# Editing a nanobody against GroES

An arginine right beside the N-terminus marks this site on the bacterial co-chaperonin GroES: its long, charged side chain projects from a strand whose backbone is also open to pairing. The binder is a nanobody. No experiment stands behind the structures or binding outcomes described here; all are computed predictions.

Target sequence: MRIRPMYDRVVVRRLPVETKTSGGIVIPDKSAGKSTRGEVLAVGPGKLLDDGTTATLAVKTGDQVLFGEYAGTEISLDGDKVLIIKEQDILAVVEEDVEQEKAA

Starting nanobody: QVQLQESGGGLVQPGGSLRLSCAASGLISRIDSWSWYRQAPGKERELVATTYSVAGLTQYADSVKGRFTISRDNAKNTVSLQMNSLKPEDTAVYYCNLIDLTPFSVGSYWGQGTQVTVSS

Computed backbone of the complex, before any changes:
Amino acid sequence: MRIRPMYDRVVVRRLPVETKTSGGIVIPDKSAGKSTRGEVLAVGPGKLLDDGTTATLAVKTGDQVLFGEYAGTEISLDGDKVLIIKEQDILAVVEEDVEQEKAA
Amino acid sequence: QVQLQESGGGLVQPGGSLRLSCAASGLISRIDSWSWYRQAPGKERELVATTYSVAGLTQYADSVKGRFTISRDNAKNTVSLQMNSLKPEDTAVYYCNLIDLTPFSVGSYWGQGTQVTVSS
Repeated sequence: MRIRPMYDRVVVRRLPVETKTSGGIVIPDKSAGKSTRGEVLAVGPGKLLDDGTTATLAVKTGDQVLFGEYAGTEISLDGDKVLIIKEQDILAVVEEDVEQEKAA
Repeated sequence: QVQLQESGGGLVQPGGSLRLSCAASGLISRIDSWSWYRQAPGKERELVATTYSVAGLTQYADSVKGRFTISRDNAKNTVSLQMNSLKPEDTAVYYCNLIDLTPFSVGSYWGQGTQVTVSS
């Protein structure tokens, strides 16, 4: 099945919920609630403005994004769960930086 | 359309090994991820392993960690599952899944499945 988000909607895959220390990544805990971080899989053509033009989205495929635990709508894509979320409900794009994720 | 074909299934003794392969053909834009799922008789299909094209991130079901290894070759449009230390509980039909991306759409494609049977 193939889906195409409309307008200012974005298809996001939730990344696993983690409990992190400064030195490492711990195993995701199912009791920790839904992840608030995801990867953008597809973007809509843009927000329709009052003058009939379309504003393109500020996020793009491949971005990691942050959002509220209950933002968007989950749908099933042939057994895979994805989140459809409006751009306005995306809180931030994660910028890449060089980090030491390992315990010393 | 994208078509997936699994291979490498068969009958094996407990403690044995198998290597599953899956090849994709057709119009592929950009592979996001490959997954292996399995379904035992009378049970729901469960995720076994996933590999993402970004950063080589992988995930495994707890029941297979340390025994199974997923690997991909996106240039050849293939994914493999090396299954070691096989147990009777691993008996199932194994399905390959591919997530294909364009900038504006997400596609999910499945193979027909390959049978893995672990018994003495």

Numbering is sequential along each chain, not an antibody scheme. The arginine is target R2, which starts with a salt bridge to binder D100 and hydrogen bonds to binder S105 and Y109. Within the same loop, CDR3, binder P103, V106 and S108 pair backbone to backbone with target V43, I3 and M1, respectively. Elsewhere, binder D32 and Y52 meet target R13.

Each trial edits the working design, the best one so far, and is compared with it. All edits are in the binder.

## Trial 1: D100Q and F104Y

The computed result for D100Q with F104Y is weaker binding. Binder D100 pairs with target R2, and binder F104 rests on target V43. One edit removes a complementary charge and the other adds a hydroxyl at a nonpolar contact. Either could be responsible, but the variant has no reliable placement to inspect.

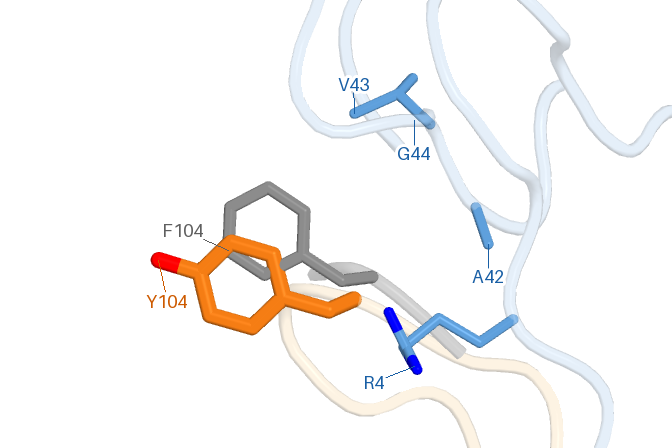
F104Y near target R4, A42, V43 and G44, with the old side chain gray, the new one orange and the target blue. Throughout, dashed lines are the polar contacts of just the one model drawn; the description keeps to bonds found in a majority of the models.

## Trial 2: G107K

G107K has a predicted consequence for complex formation: a loss. The glycine only grazes target M1 and R2, and the lysine variant cannot be positioned with confidence. A plausible cause is the new positive charge beside the target's arginine.

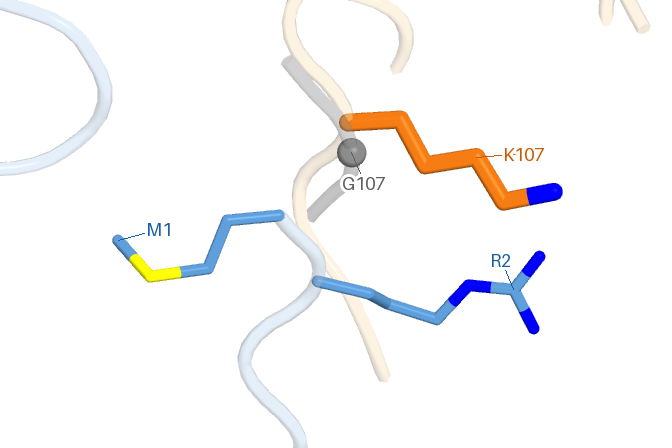
G107K beside target M1 and R2.

## Trial 3: V54L and P103Q

With V54L and P103Q, the binder is predicted to improve on the working design, and both edits carry forward. Leucine, like valine before it, just brushes target E39, while glutamine keeps proline's backbone hydrogen bond to target V43. Binder V106 gains packing against target I3 and A42. Removing the rigid proline may let CDR3 settle closer, although neither edit is tested alone.

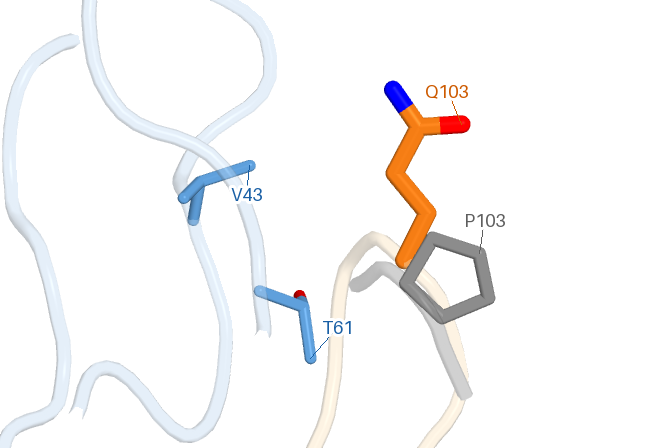
P103Q with target V43 and T61.

## Trial 4: R30Q, G107R and S108D

The expected consequence of R30Q, G107R and S108D is greatly weakened binding. Binder R30 and G107 make only marginal contacts, whereas binder S108 pairs with the backbone of target M1 and lies against target L77. No dependable complex emerges. A positive charge near target R2 and a carboxylate against a leucine are both possible causes.

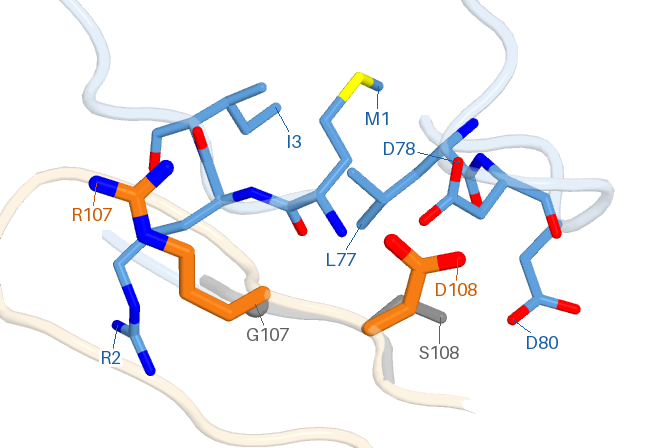
S108D and G107R, overlaid on the earlier design's pose, near target M1, R2, L77, D78 and D80.

## Trial 5: L101D, S105Y and S108T

Computed for L101D, S105Y and S108T together, binding is much weaker. The variant's position is uncertain, so the old contacts are our only guide. Binder L101 covers target L41 and T61, a patch that seems ill suited to aspartate. Binder S105 fits against target R2 and R4, where tyrosine may be too large, and threonine adds a branch beside target L77.

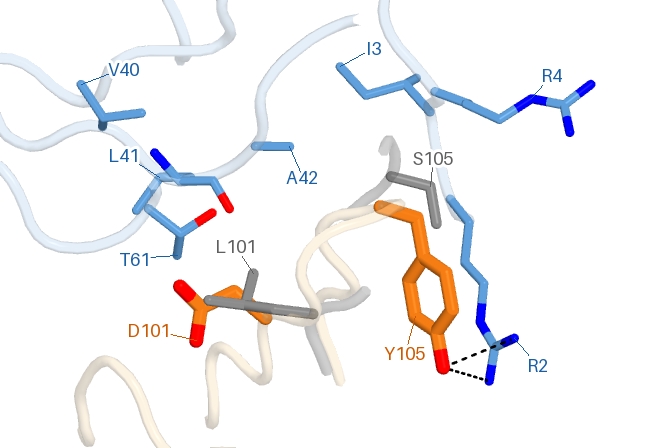
S105Y and L101D near target R2, R4, L41 and T61.

## Trial 6: G107Q and Y109Q

For complex formation, G107Q and Y109Q make about no predicted difference, and they are not kept. The hydrogen bond to target R2 passes from binder position 109 to 107. Binder D100 loses its salt bridge and binder S105 and V106 lose some packing, while binder L54 and S108 gain packing on target E39 and D78. These changes appear to cancel. Since glutamine fits at 107, the trouble with lysine is more likely charge than size.

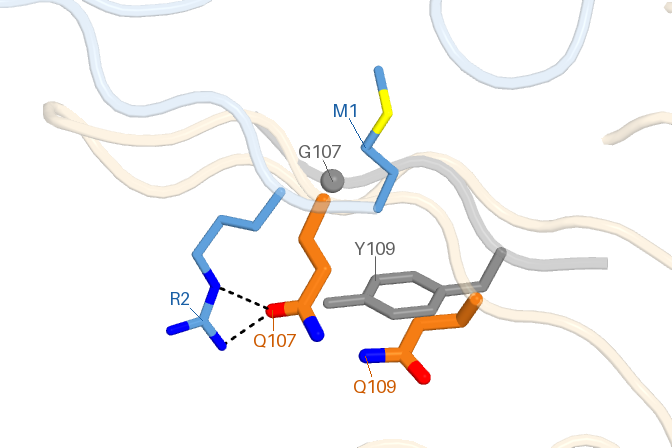
G107Q and Y109Q beside target M1 and R2.

## Trial 7: D32L, F104Y and S105G

With D32L, F104Y and S105G, the prediction is a large regression from the working design. The edits remove the acid that pairs with target R13, alter the ring lying over target V43, G44 and P45, and delete the hydroxyl next to target R2. The model finds no trustworthy arrangement, and the cost cannot be divided among the edits.

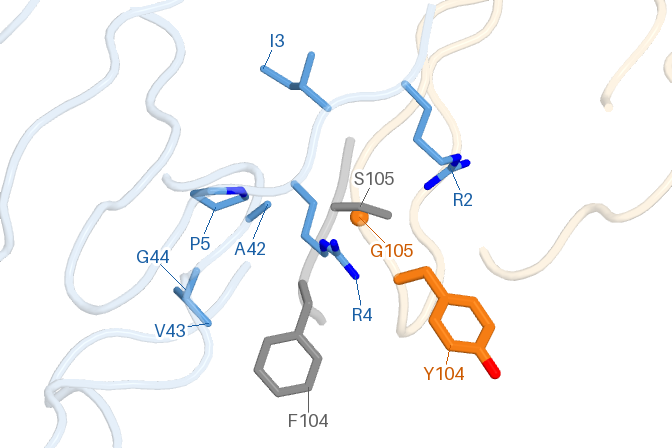
F104Y and S105G, overlaid on the earlier design's pose, near target R2, R4, V43 and G44.

## Trial 8: Y109E

The modelled consequence of Y109E is sharply weakened binding. The tyrosine hydrogen-bonds to target R2, and with glutamate the binder has no convincing placement. An acid might seem a natural partner for arginine, and glutamine is tolerated here alongside G107Q, so the contacts do not explain a loss this large.

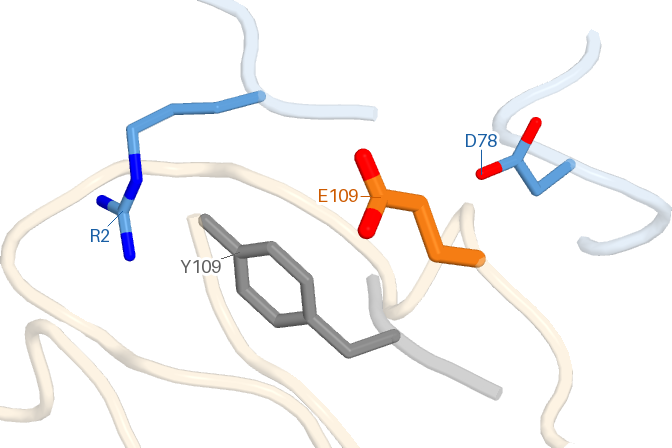
Y109E, overlaid on the earlier design's pose, with target R2 and D78.

## Trial 9: L57I and I99L

Tighter binding is computed for L57I with I99L, and both join the working design. Neither side chain at binder position 57 holds a steady contact at this stage. At 99, isoleucine skims target D80, while leucine also reaches lightly toward target R13 and L41. Moving the branch point may improve the fit, but such faint contacts explain little.

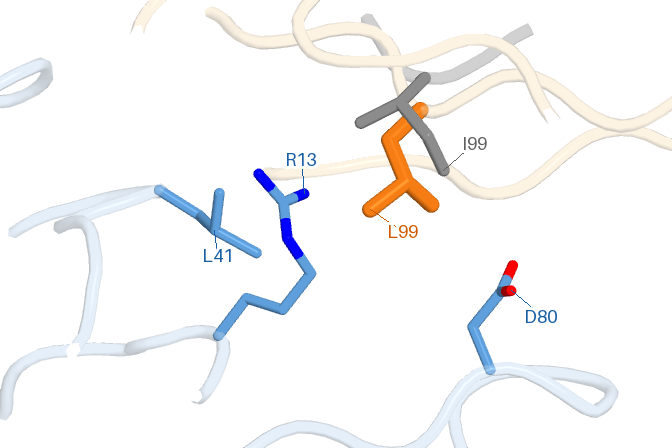
I99L among target R13, L41 and D80.

## Trial 10: S108D

For S108D alone, the predicted effect on complex formation is a large loss. Besides pairing with target M1 and touching target L77, the serine now hydrogen-bonds to that leucine's backbone and to target D80. The variant cannot be placed reliably. Aspartate lacks serine's donor hydroxyl and probably repels the target's nearby acids.

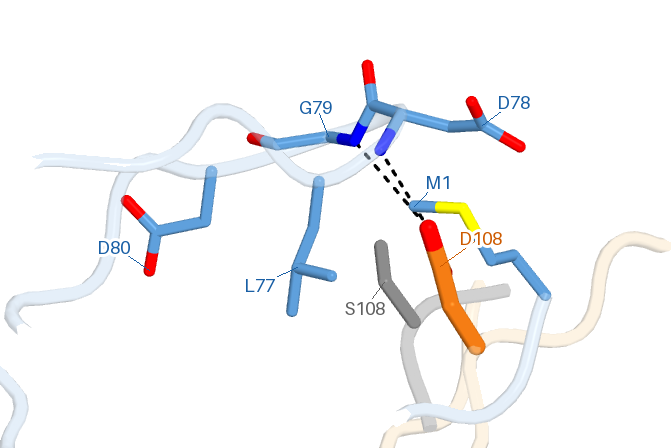
S108D with target M1, L77, D78, G79 and D80.

## Trial 11: S33Q, L99H and V106D

Carrying S33Q, L99H and V106D, the binder is predicted to fall far behind the working design. Binder V106 nestles among target I3, V11, L41 and L77, where burying a charge should be costly. However, the hydrogen bond from binder S33 to target R13 and the light contacts of binder L99 are also at stake, and no credible structure separates these effects.

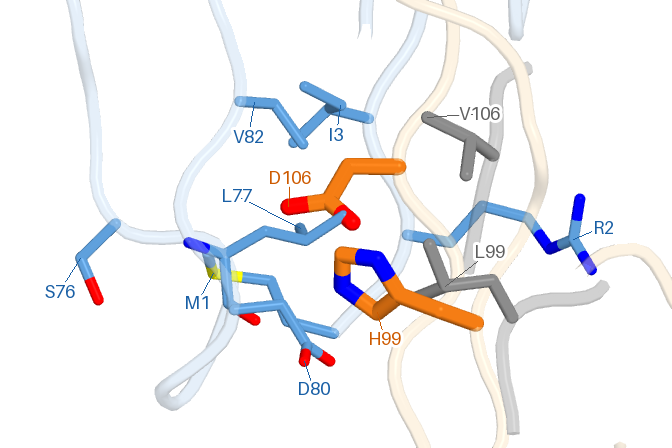
V106D and L99H, overlaid on the earlier design's pose, near target I3, L77 and D80.

## Trial 12: Y52H, F104Q and S105D

Y52H, F104Q and S105D are expected to weaken binding severely. Binder Y52 leans on target R13 and binder F104 spans target V43 to P45, so smaller, more polar replacements may sacrifice packing. Aspartate at 105 could in principle suit target R2 and R4, which the serine touches, but the model settles on no clear complex.

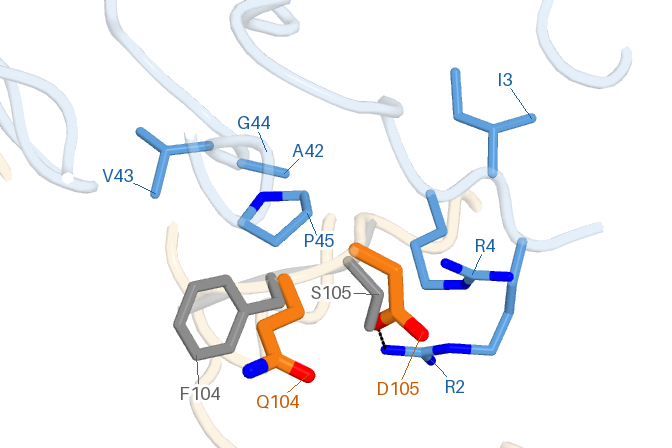
F104Q and S105D near target R2, R4, V43, G44 and P45.

## Trial 13: Q103E

Computed binding for Q103E is essentially unaltered, and the working design keeps glutamine. Both residues hydrogen-bond to target V43 and T61 through their own backbone, which probably explains why the side chain's charge matters so little.

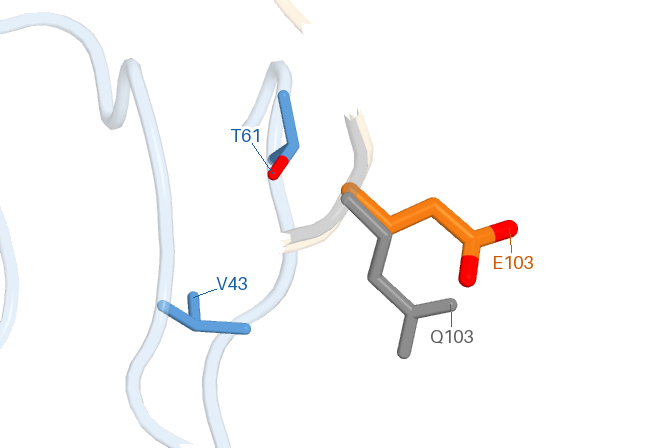
Q103E beside target V43 and T61.

## Trial 14: I31L, S33N and Q103E

I31L, S33N and Q103E bring a predicted gain in complex formation, and all carry forward. Binder L31 packs against target T61, where isoleucine has no lasting contact. Binder N33 hydrogen-bonds to target E39, replacing serine's bond to target R13, and position 103 keeps its backbone bonds.

Nearby, binder L99 settles onto target R13 and the backbone of binder T102 bonds to target T61, though binder V106 leaves target V11. Binder D32 loses both its salt bridge to target R13 and its unfavorable closeness to target E39. Because Q103E alone is neutral, the CDR1 edits are the likelier source of the gain.

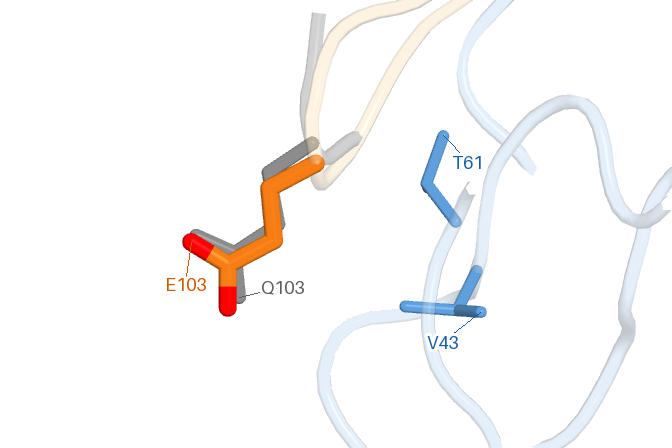
Q103E with target V43 and T61.

## Trial 15: L99P

With L99P, the model shows a steep regression from the working design. Leucine lies against target R13 and D80, and the proline variant has no well-defined position. Proline shortens the side chain's reach and removes a backbone NH, so it may disturb both the packing and the base of CDR3.

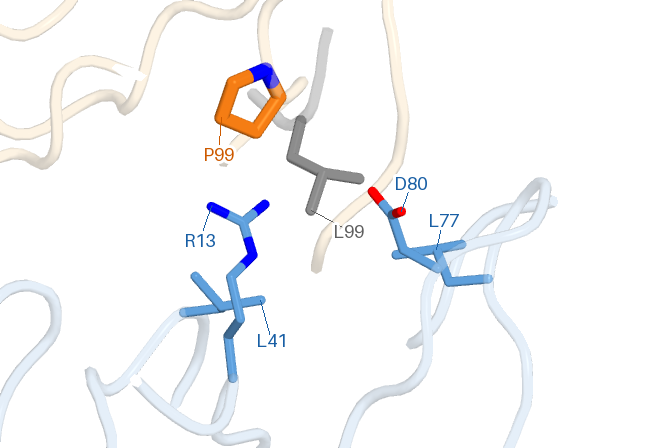
L99P near target R13, L41, L77 and D80.

## Trial 16: T102A

The predicted consequence of T102A is strengthened binding, and the edit is kept. Alanine preserves the backbone hydrogen bond to target T61, and binder V106 regains its contact with target V11. The smaller side chain may let the loop seat better.

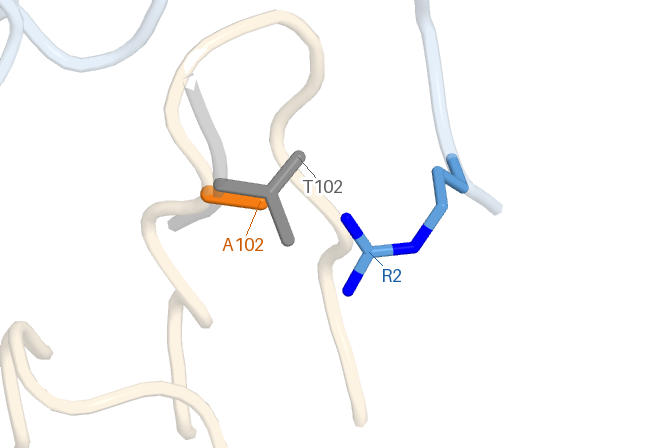
T102A with target R2.

## Trial 17: L31N and I57L

Weaker binding is computed for L31N with I57L. Asparagine gives up leucine's packing on target T61. Binder I57 by now rests on target L15 and P16, whereas leucine only grazes the former. Binder S53, L54 and V106 also lose contacts, though binder S108 gains a hydrogen bond to the backbone of target L77. Poorer packing at either edited position could account for the result.

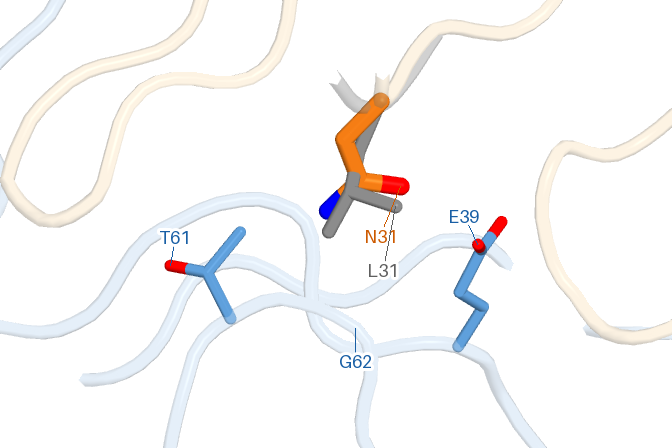
L31N near target E39, T61 and G62.

## Trial 18: N33S and L99I

For N33S with L99I, the expected effect on complex formation is a large loss. Binder N33 now hydrogen-bonds to both target R13 and E39, while serine scarcely reaches the arginine. Isoleucine at 99 reduces the packing on target R13 and D80 to a light touch. Binder D32 recovers its salt bridge but again approaches target E39. Binder R30 gains a hydrogen bond, while binder L31, S35 and Y52 lose contacts. Together, these reversions seem to loosen the network around target R13.

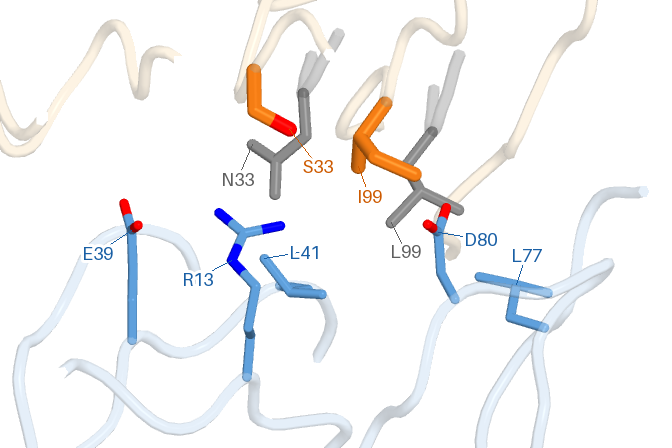
L99I and N33S near target R13, E39, L41 and D80.

## The final design

The best design is the one from trial 16. It carries I31L, S33N, V54L, L57I, I99L, T102A and P103E, has a confidently modelled interface, and is predicted to bind far better than the start.

Final sequence: QVQLQESGGGLVQPGGSLRLSCAASGLISRLDNWSWYRQAPGKERELVATTYSLAGITQYADSVKGRFTISRDNAKNTVSLQMNSLKPEDTAVYYCNLLDLAEFSVGSYWGQGTQVTVSS

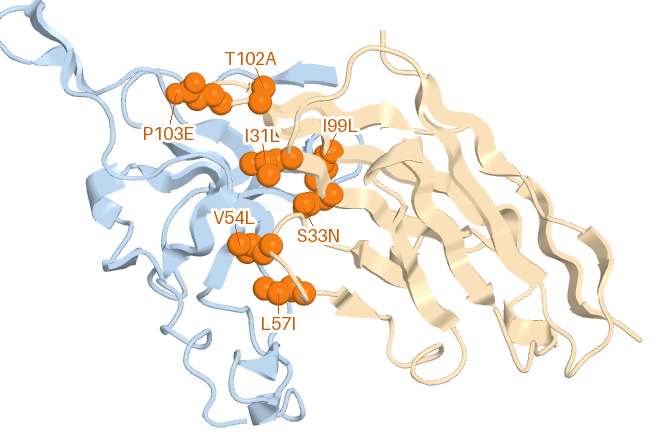
The final complex, with the target pale blue, the binder pale orange and side chains that differ from the start as orange spheres.

## What this target wants from a binder

The predictions favor a CDR3 whose backbone pairs with target V43, I3 and M1 through binder positions 103, 106 and 108. Nonpolar side chains accompany that pairing: binder L101 on target L41, binder F104 over target V43 to P45, and binder V106 in the hydrophobic patch around target I3. Alanine is preferred to threonine at binder position 102, while 103 accepts glutamine or glutamate.

Around the target's charges, the favored design offers D100 and S105 to target R2, serine at 108 to target D80, asparagine at 33 to target R13 and E39, and leucine at 99 against target R13 and D80. Binder L31, Y52, L54 and I57 extend the packing toward target T61, L15 and P16. Many of these preferences rest on grouped edits and remain tentative.

Single edits give the clearest predicted warnings: avoid lysine at binder position 107, aspartate at 108, glutamate at 109 and proline at 99. Grouped edits also argue against putting acids at the nonpolar positions 101 and 106.